# Substitutions in a minibinder against cytochrome c

The target was cytochrome c from Hyphomicrobiales.

Target sequence: MKRTVFVASLLALGVTAAIAQSDVVEQRQDLMKQMGAQTRPIGGMLRGQEPFDLAKVQAGLKVFADNSQKAATLFPENTKGVGDTEALPSIWENKPKFDTAMSKFNQDAKTALASIKDEASFKAEMPKVMQNCGACHNDFRKKS

Starting minibinder sequence: SEKERNAAEALKKLLENPQFDFARELFLDDEGNVTKTAAKVLLAYLQDYAKEKGNTPDIQAVIDAAKAYLA

A model of the two together, with the target as the first chain:
Amino acid sequence: MKRTVFVASLLALGVTAAIAQSDVVEQRQDLMKQMGAQTRPIGGMLRGQEPFDLAKVQAGLKVFADNSQKAATLFPENTKGVGDTEALPSIWENKPKFDTAMSKFNQDAKTALASIKDEASFKAEMPKVMQNCGACHNDFRKKS
Amino acid sequence: SEKERNAAEALKKLLENPQFDFARELFLDDEGNVTKTAAKVLLAYLQDYAKEKGNTPDIQAVIDAAKAYLA
């Protein structure tokens, strides 16, 4: 009876921890999906296939800034190998380098949000922001 | 022109190198082609990148193909 209650409490804590780990992985995947969704309209505007729209650019950069900041906290050691993946072990093997890359992306997005004011500045500055995606993926994401 | 088509095809092929994954996502349309507008933006970006971060033969090859396409 008392032992049964204690064992049930330990199992409940174990299940809660597993759910929390899965939630963290789902959150970072969702944040990455939201950022990836900005690539299509940005690319269309850079290629001249969509009209330039400053509001869309600003919304995309805000997604990059907000989501890079949130996602940077969503790679704790206990999620290594959890759920799924495209995240390489190298994230955790060189966490300072990964954290620096996420911080650079956040900073570049914020800088571009302040400096992009028209189509000319968009074309000059947005490729520099987007290069962060490729650089990070080359080091920290499974190649497909 | 034939020279223009050859330069566009060379540019597409050079961008297949994994180091240019971000460029493929931004500058190739759904059919895998580079528009003249995209080539101008890509050229300006890579010239600036080469000055700031250092040039490589792979980067220079893309610069040259973009120039030939835009000529």

All structures and changes in binding described here were computed, and none was measured.

## Phenylalanine 22 to serine and aspartate 30 to glutamate

In the starting binder, Phe22 of the second helix lay against the target's Gln131, and the loop residue Asp30 formed a salt bridge with the target's Arg40. Substituting both greatly reduced predicted binding, and the variant could not be placed reliably. Glutamate kept the charge whereas serine removed an entire ring, making the lost packing the likelier cause.

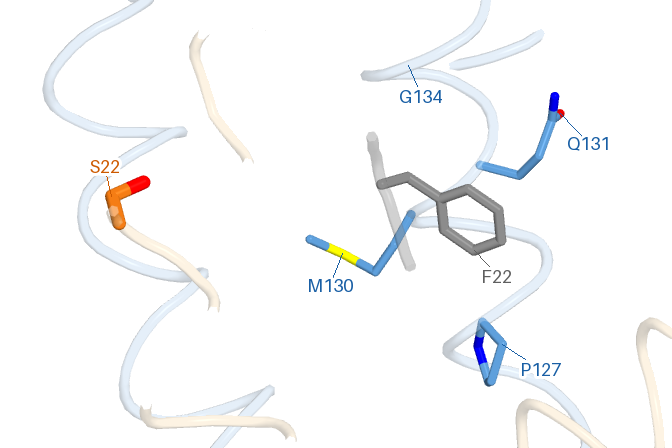
Phenylalanine 22 to serine, overlaid on the earlier pose near Met130 and Gln131, with the old side chain gray, the new one orange and target residues blue. In every panel, a dashed line is a polar contact in that particular model; some don't hold up in repeat predictions, and the text doesn't count them.

## Glutamine 19 to arginine and threonine 35 to serine

Both positions lay in binder loops. Gln19 had no lasting target contact, while Thr35 hydrogen-bonded to the backbone of the target's Arg47 and rested against its Gln49. The pair was computed to be unfavorable. Arg19 remained unengaged, and Ser35 kept the hydrogen bond but lost Gln49. The binder's Leu28 gained a backbone hydrogen bond, but its Phe27 and Thr37 left the target's Leu46 and Gly48, suggesting looser packing overall.

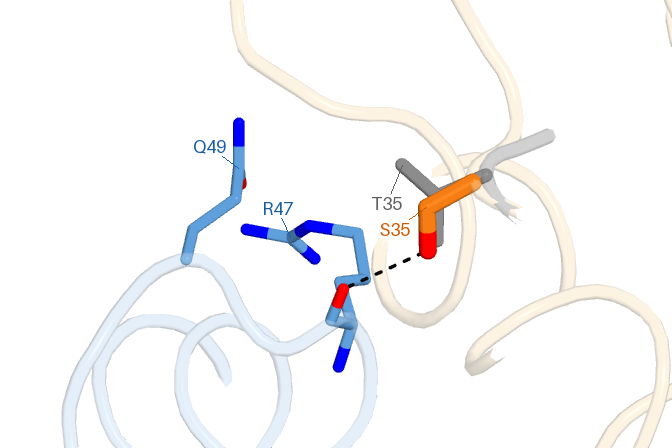
Threonine 35 to serine beside the target's Arg47 and Gln49.

## Phenylalanine 27 to methionine and aspartate 30 to phenylalanine

Phe27, in the binder's second helix, contacted the target's Leu46 and Pro127, and Asp30 paired with its Arg40. These substitutions were expected to hurt severely, and no dependable complex emerged. Trading a rigid ring for a flexible chain may have weakened the hydrophobic patch, although the salt bridge was removed at the same time.

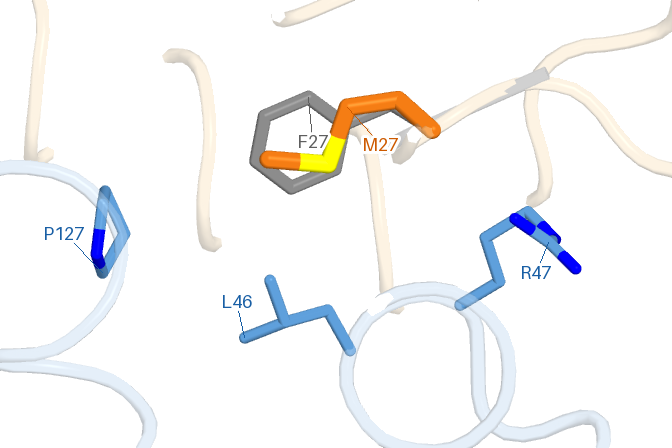
Phenylalanine 27 to methionine near the target's Leu46, Arg47 and Pro127.

## Phenylalanine 22 to arginine and leucine 26 to phenylalanine

A helical turn beyond Phe22 and its contact with the target's Gln131, the binder's Leu26 nestled against the target's Leu46 and Met130 and made a backbone hydrogen bond to its Arg47. Predicted binding fell sharply, leaving the binder's position uncertain. Either a charge at 22 or extra bulk at 26 could have disrupted this largely nonpolar contact.

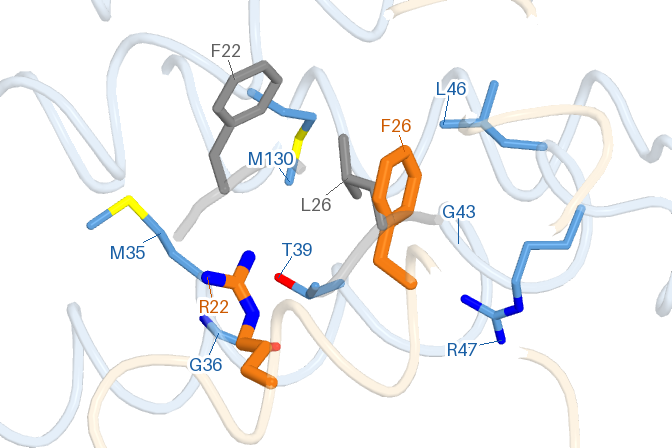
Leucine 26 to phenylalanine and phenylalanine 22 to arginine, overlaid on the earlier pose near the target's Leu46, Arg47 and Met130.

## Proline 18 to aspartate and leucine 26 to alanine

The binder's loop residue Pro18 had no consistent partner, whereas Leu26 spanned the target's Leu46 and Met130. The variant was computed to be highly unfavorable. Asp18 gained a backbone hydrogen bond with the target's Asn138 and a salt bridge to its Lys143. However, Ala26 no longer reached Leu46, and the salt bridges of the binder's Asp30 and Asp48 disappeared. The new polar contacts apparently could not offset these losses.

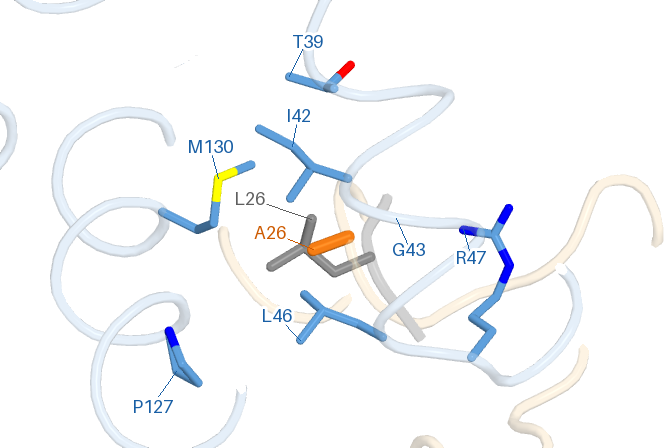
Leucine 26 to alanine near the target's Leu46, Arg47 and Met130.

## Alanine 23 to leucine and alanine 71 to glutamine

Neither Ala23, in the binder's second helix, nor its terminal Ala71 engaged the target. Predicted binding improved, and this variant replaced the starting sequence as the working design. The new side chains also stayed clear of the target, so contacts did not explain the gain. Leu23 might have steadied the helix carrying Phe22 and Leu26, but it was not tested alone.

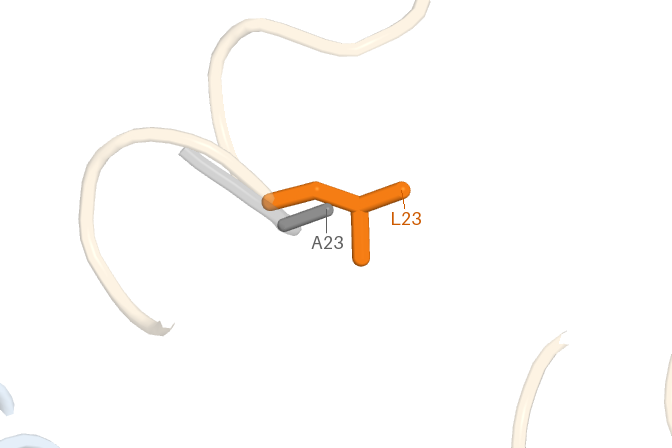
Alanine 23 to leucine, with no target residue close enough to draw.

## Asparagine 6 to serine and glutamine 19 to arginine

Asn6, in the binder's first helix, and Gln19 both lay outside the interface. Their replacement left predicted binding essentially unchanged, and neither substitution was retained. Ser6 found no partner and Arg19 only grazed the target's Asn138, consistent with peripheral positions.

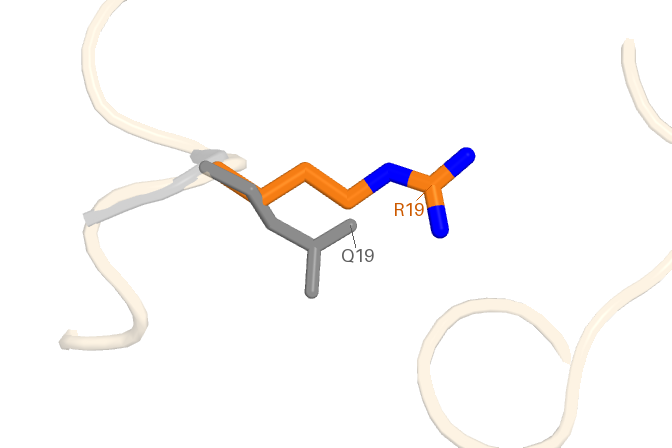
Glutamine 19 to arginine, with no target residue near enough to show.

## Threonine 35 to serine and alanine 38 to glycine

In the working design, Thr35 held only its hydrogen bond to the backbone of the target's Arg47, and Ala38, in the third helix, leaned on that same arginine. The pair was expected to help and joined the working design.

Ser35 preserved the bond, Gly38 lightly brushed the target's Leu46 and Arg47, and the binder's Phe27 lost the target's Pro127. Removing methyl groups may have let the binder settle more comfortably around Arg47. Because serine had earlier accompanied a decline, its effect probably depended on context, and neither substitution could be credited alone.

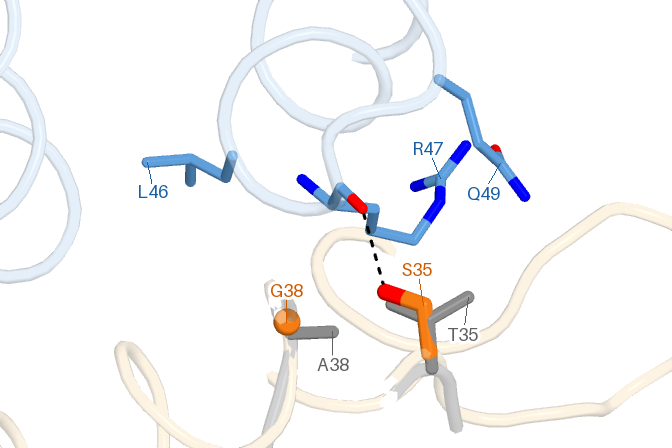
Threonine 35 to serine and alanine 38 to glycine beside the target's Leu46, Arg47 and Gln49.

## Glutamine 19 to arginine and asparagine 55 to serine

The binder's Gln19 now skimmed the target's Asn138, while its loop residue Asn55 had no partner. The substitutions were computed to be roughly neutral and were set aside. Neither new residue engaged the target, suggesting that the faint Asn138 contact mattered little.

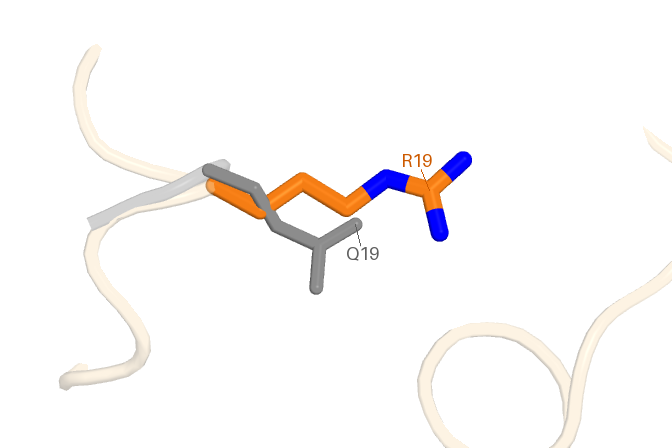
Glutamine 19 to arginine, shown without target residues because none was close enough.

## Glutamine 19 to arginine and alanine 50 to valine

This variant altered Gln19, at the edge of the target's Asn138, and Ala50, a third-helix residue away from the interface. Predicted binding hardly moved, so the working design stood. Arg19 touched Asn138 only faintly and Val50 made no target contact, leaving little opportunity for gain.

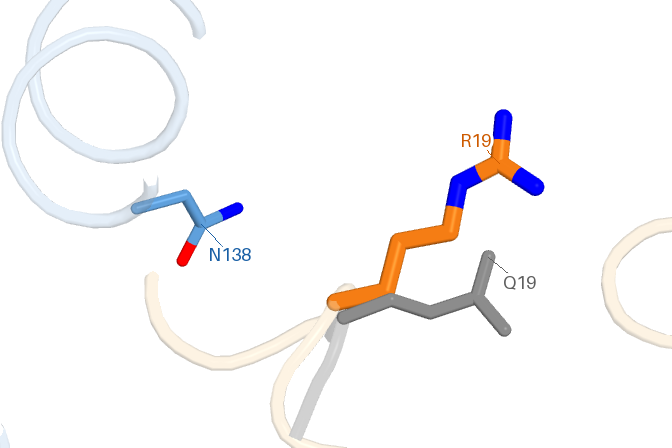
Glutamine 19 to arginine near the target's Asn138.

## Phenylalanine 22 to tyrosine and serine 35 to aspartate

By this stage the binder's Phe22 sat against the target's Met130, Gln131 and Gly134, and Ser35 bonded to the backbone of its Arg47. A large reduction in binding was predicted.

The binder shifted, bringing Tyr22 onto the target's Cys133 and Gly134 and leaving Asp35 only weakly touching its Gln49. Salt bridges formed to the target's Arg40 and Arg141, but both Leu26 and Phe27 lost the target's Leu46. The tyrosine hydroxyl may have fitted poorly in the original site, though aspartate, unable to donate serine's hydrogen bond, could also have contributed.

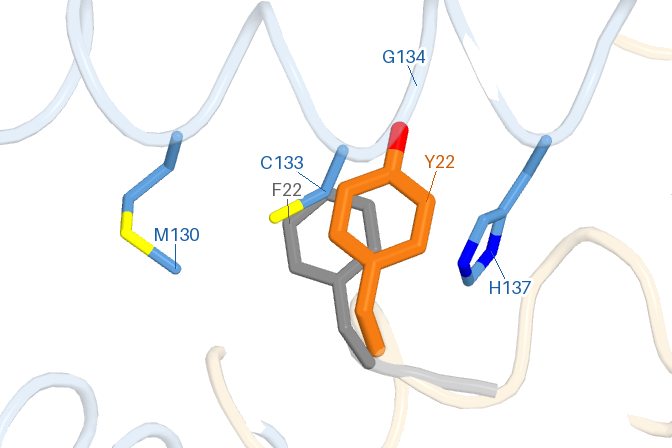
Phenylalanine 22 to tyrosine, with the old binder overlaid on the new pose near the target's Met130, Cys133 and Gly134.

## Aspartate 30 to arginine and serine 35 to histidine

The binder's Asp30 and Ser35 made polar links to the target's Arg40 and Arg47, respectively. Replacing them made no appreciable difference to predicted binding, and the variant was not adopted. Arg30 lost the salt bridge, while His35 lay against the target's Arg47 and Gln49 and hydrogen-bonded to the latter. Either the bridge was dispensable or histidine compensated for it.

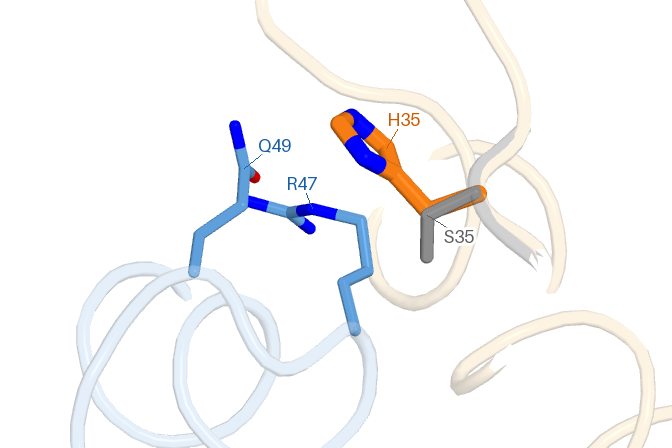
Serine 35 to histidine beside the target's Arg47 and Gln49.

## Aspartate 21 to glutamine and serine 35 to glutamate

Asp21, in the binder's second helix, lacked a target partner, while Ser35 bonded to the target's Arg47 backbone. Predicted binding stayed about level, and the working design was kept. Gln21 remained free, and Glu35 leaned on and hydrogen-bonded to the target's Gln49, amid small rearrangements elsewhere. Position 35 thus seemed able to exchange one polar partner for another, even when negatively charged.

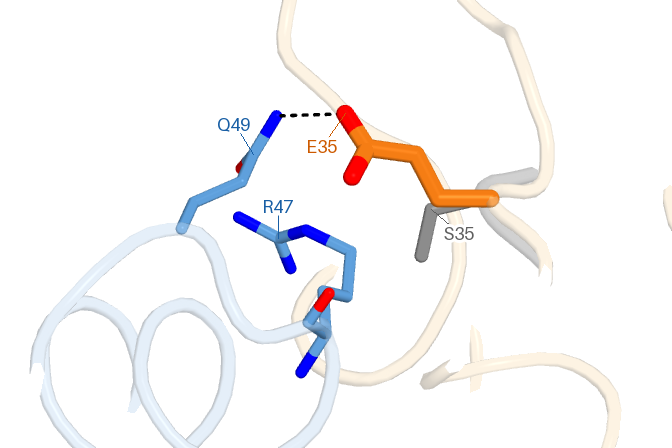
Serine 35 to glutamate beside the target's Arg47 and Gln49.

## Proline 18 to tyrosine and leucine 26 to arginine

The binder's Pro18 just reached the target's Asn138, and Leu26 remained against its Leu46 and Met130. This combination was expected to hurt greatly and yielded no credible binding arrangement. A long, charged side chain probably suited the hydrophobic site poorly, although losing proline could also have loosened the loop.

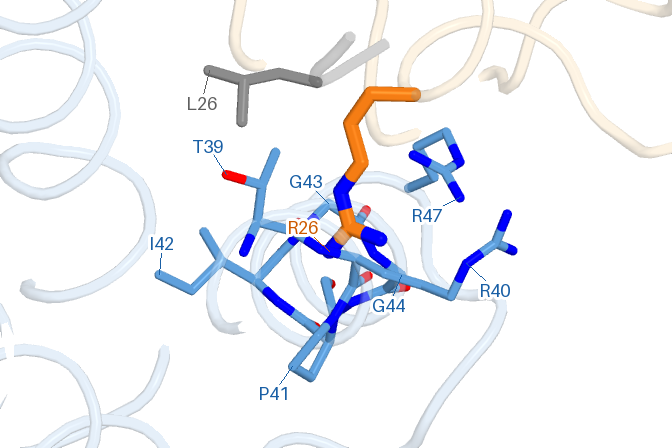
Leucine 26 to arginine, overlaid on the earlier pose near the target's Thr39, Gly43 and Arg47.

## Proline 18 to leucine and valine 41 to leucine

Pro18 bordered the target's Asn138, and Val41, in the binder's third helix, rested on the target's Lys123. The substitutions proved strongly unfavorable in the prediction, with no trustworthy placement of the binder. Leucine may have crowded position 41, or the loop may have needed proline's rigidity.

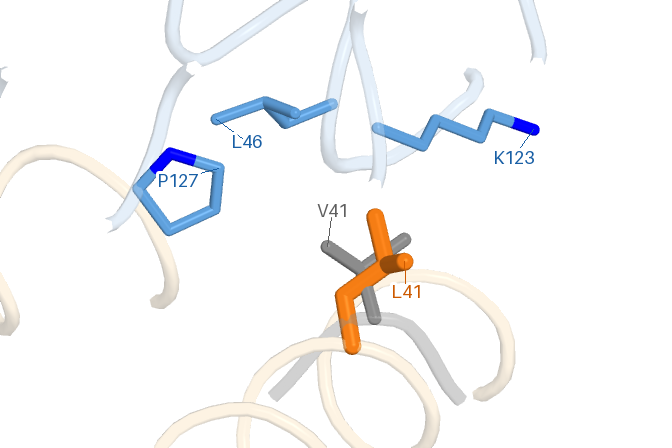
Valine 41 to leucine near the target's Leu46, Lys123 and Pro127.

## Aspartate 30 to leucine and valine 41 to isoleucine

The binder's Asp30 paired with the target's Arg40, and Val41 contacted its Lys123. Predicted binding was reduced. Leu30 found no partner, while Ile41 kept Lys123 and also reached the target's Leu46. Since an earlier variant had tolerated losing the salt bridge, crowding at 41 or an exposed hydrophobic residue at 30 may have contributed.

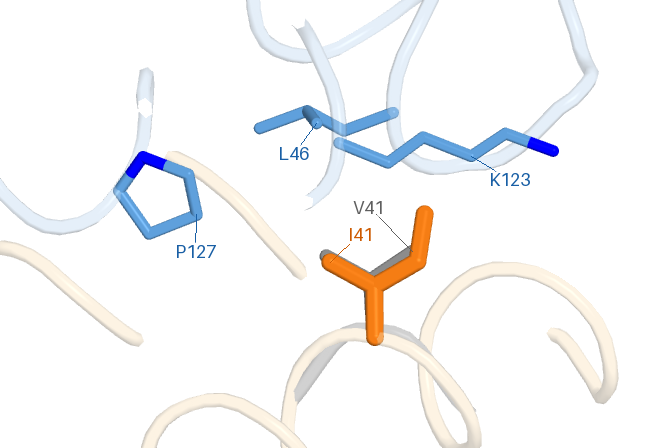
Valine 41 to isoleucine near the target's Leu46, Lys123 and Pro127.

## The final design

The best design combined alanine 23 to leucine, threonine 35 to serine, alanine 38 to glycine and alanine 71 to glutamine. Its predicted binding was greatly improved over the start, and its interface was modelled with confidence.

Final sequence: SEKERNAAEALKKLLENPQFDFLRELFLDDEGNVSKTGAKVLLAYLQDYAKEKGNTPDIQAVIDAAKAYLQ

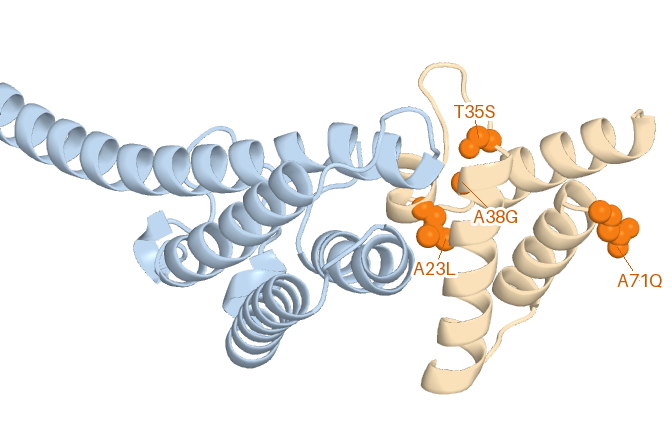
The final complex, with the target pale blue, the binder pale orange and side chains differing from the start as orange spheres.

## What the predictions favored

The predictions favored a hydrophobic center: binder Phe22 against the target's Met130, Gln131 and Gly134, Leu26 against its Leu46 and Met130, and Phe27 against its Leu46. Every variant altering these binder positions was computed to be much worse, although each carried a second substitution. Polar replacements at 22, changes of size or charge at 26, and loss of the ring at 27 were therefore best avoided, even when new salt bridges appeared elsewhere.

Around the target's Arg47 and Gln49, the preferred combination was serine at 35 with glycine at 38, and histidine or glutamate at 35 was tolerated. Variants that enlarged Val41 or replaced Pro18 were disfavored, as were those with a hydrophobic residue at 30, where aspartate paired with the target's Arg40 but was not indispensable. The binder's Thr37 against the target's Arg47 and Gly48, Tyr45 against its Pro127, Lys128 and Gln131, and Asp48 paired with its Lys128 also carried the modelled interface, but were never varied.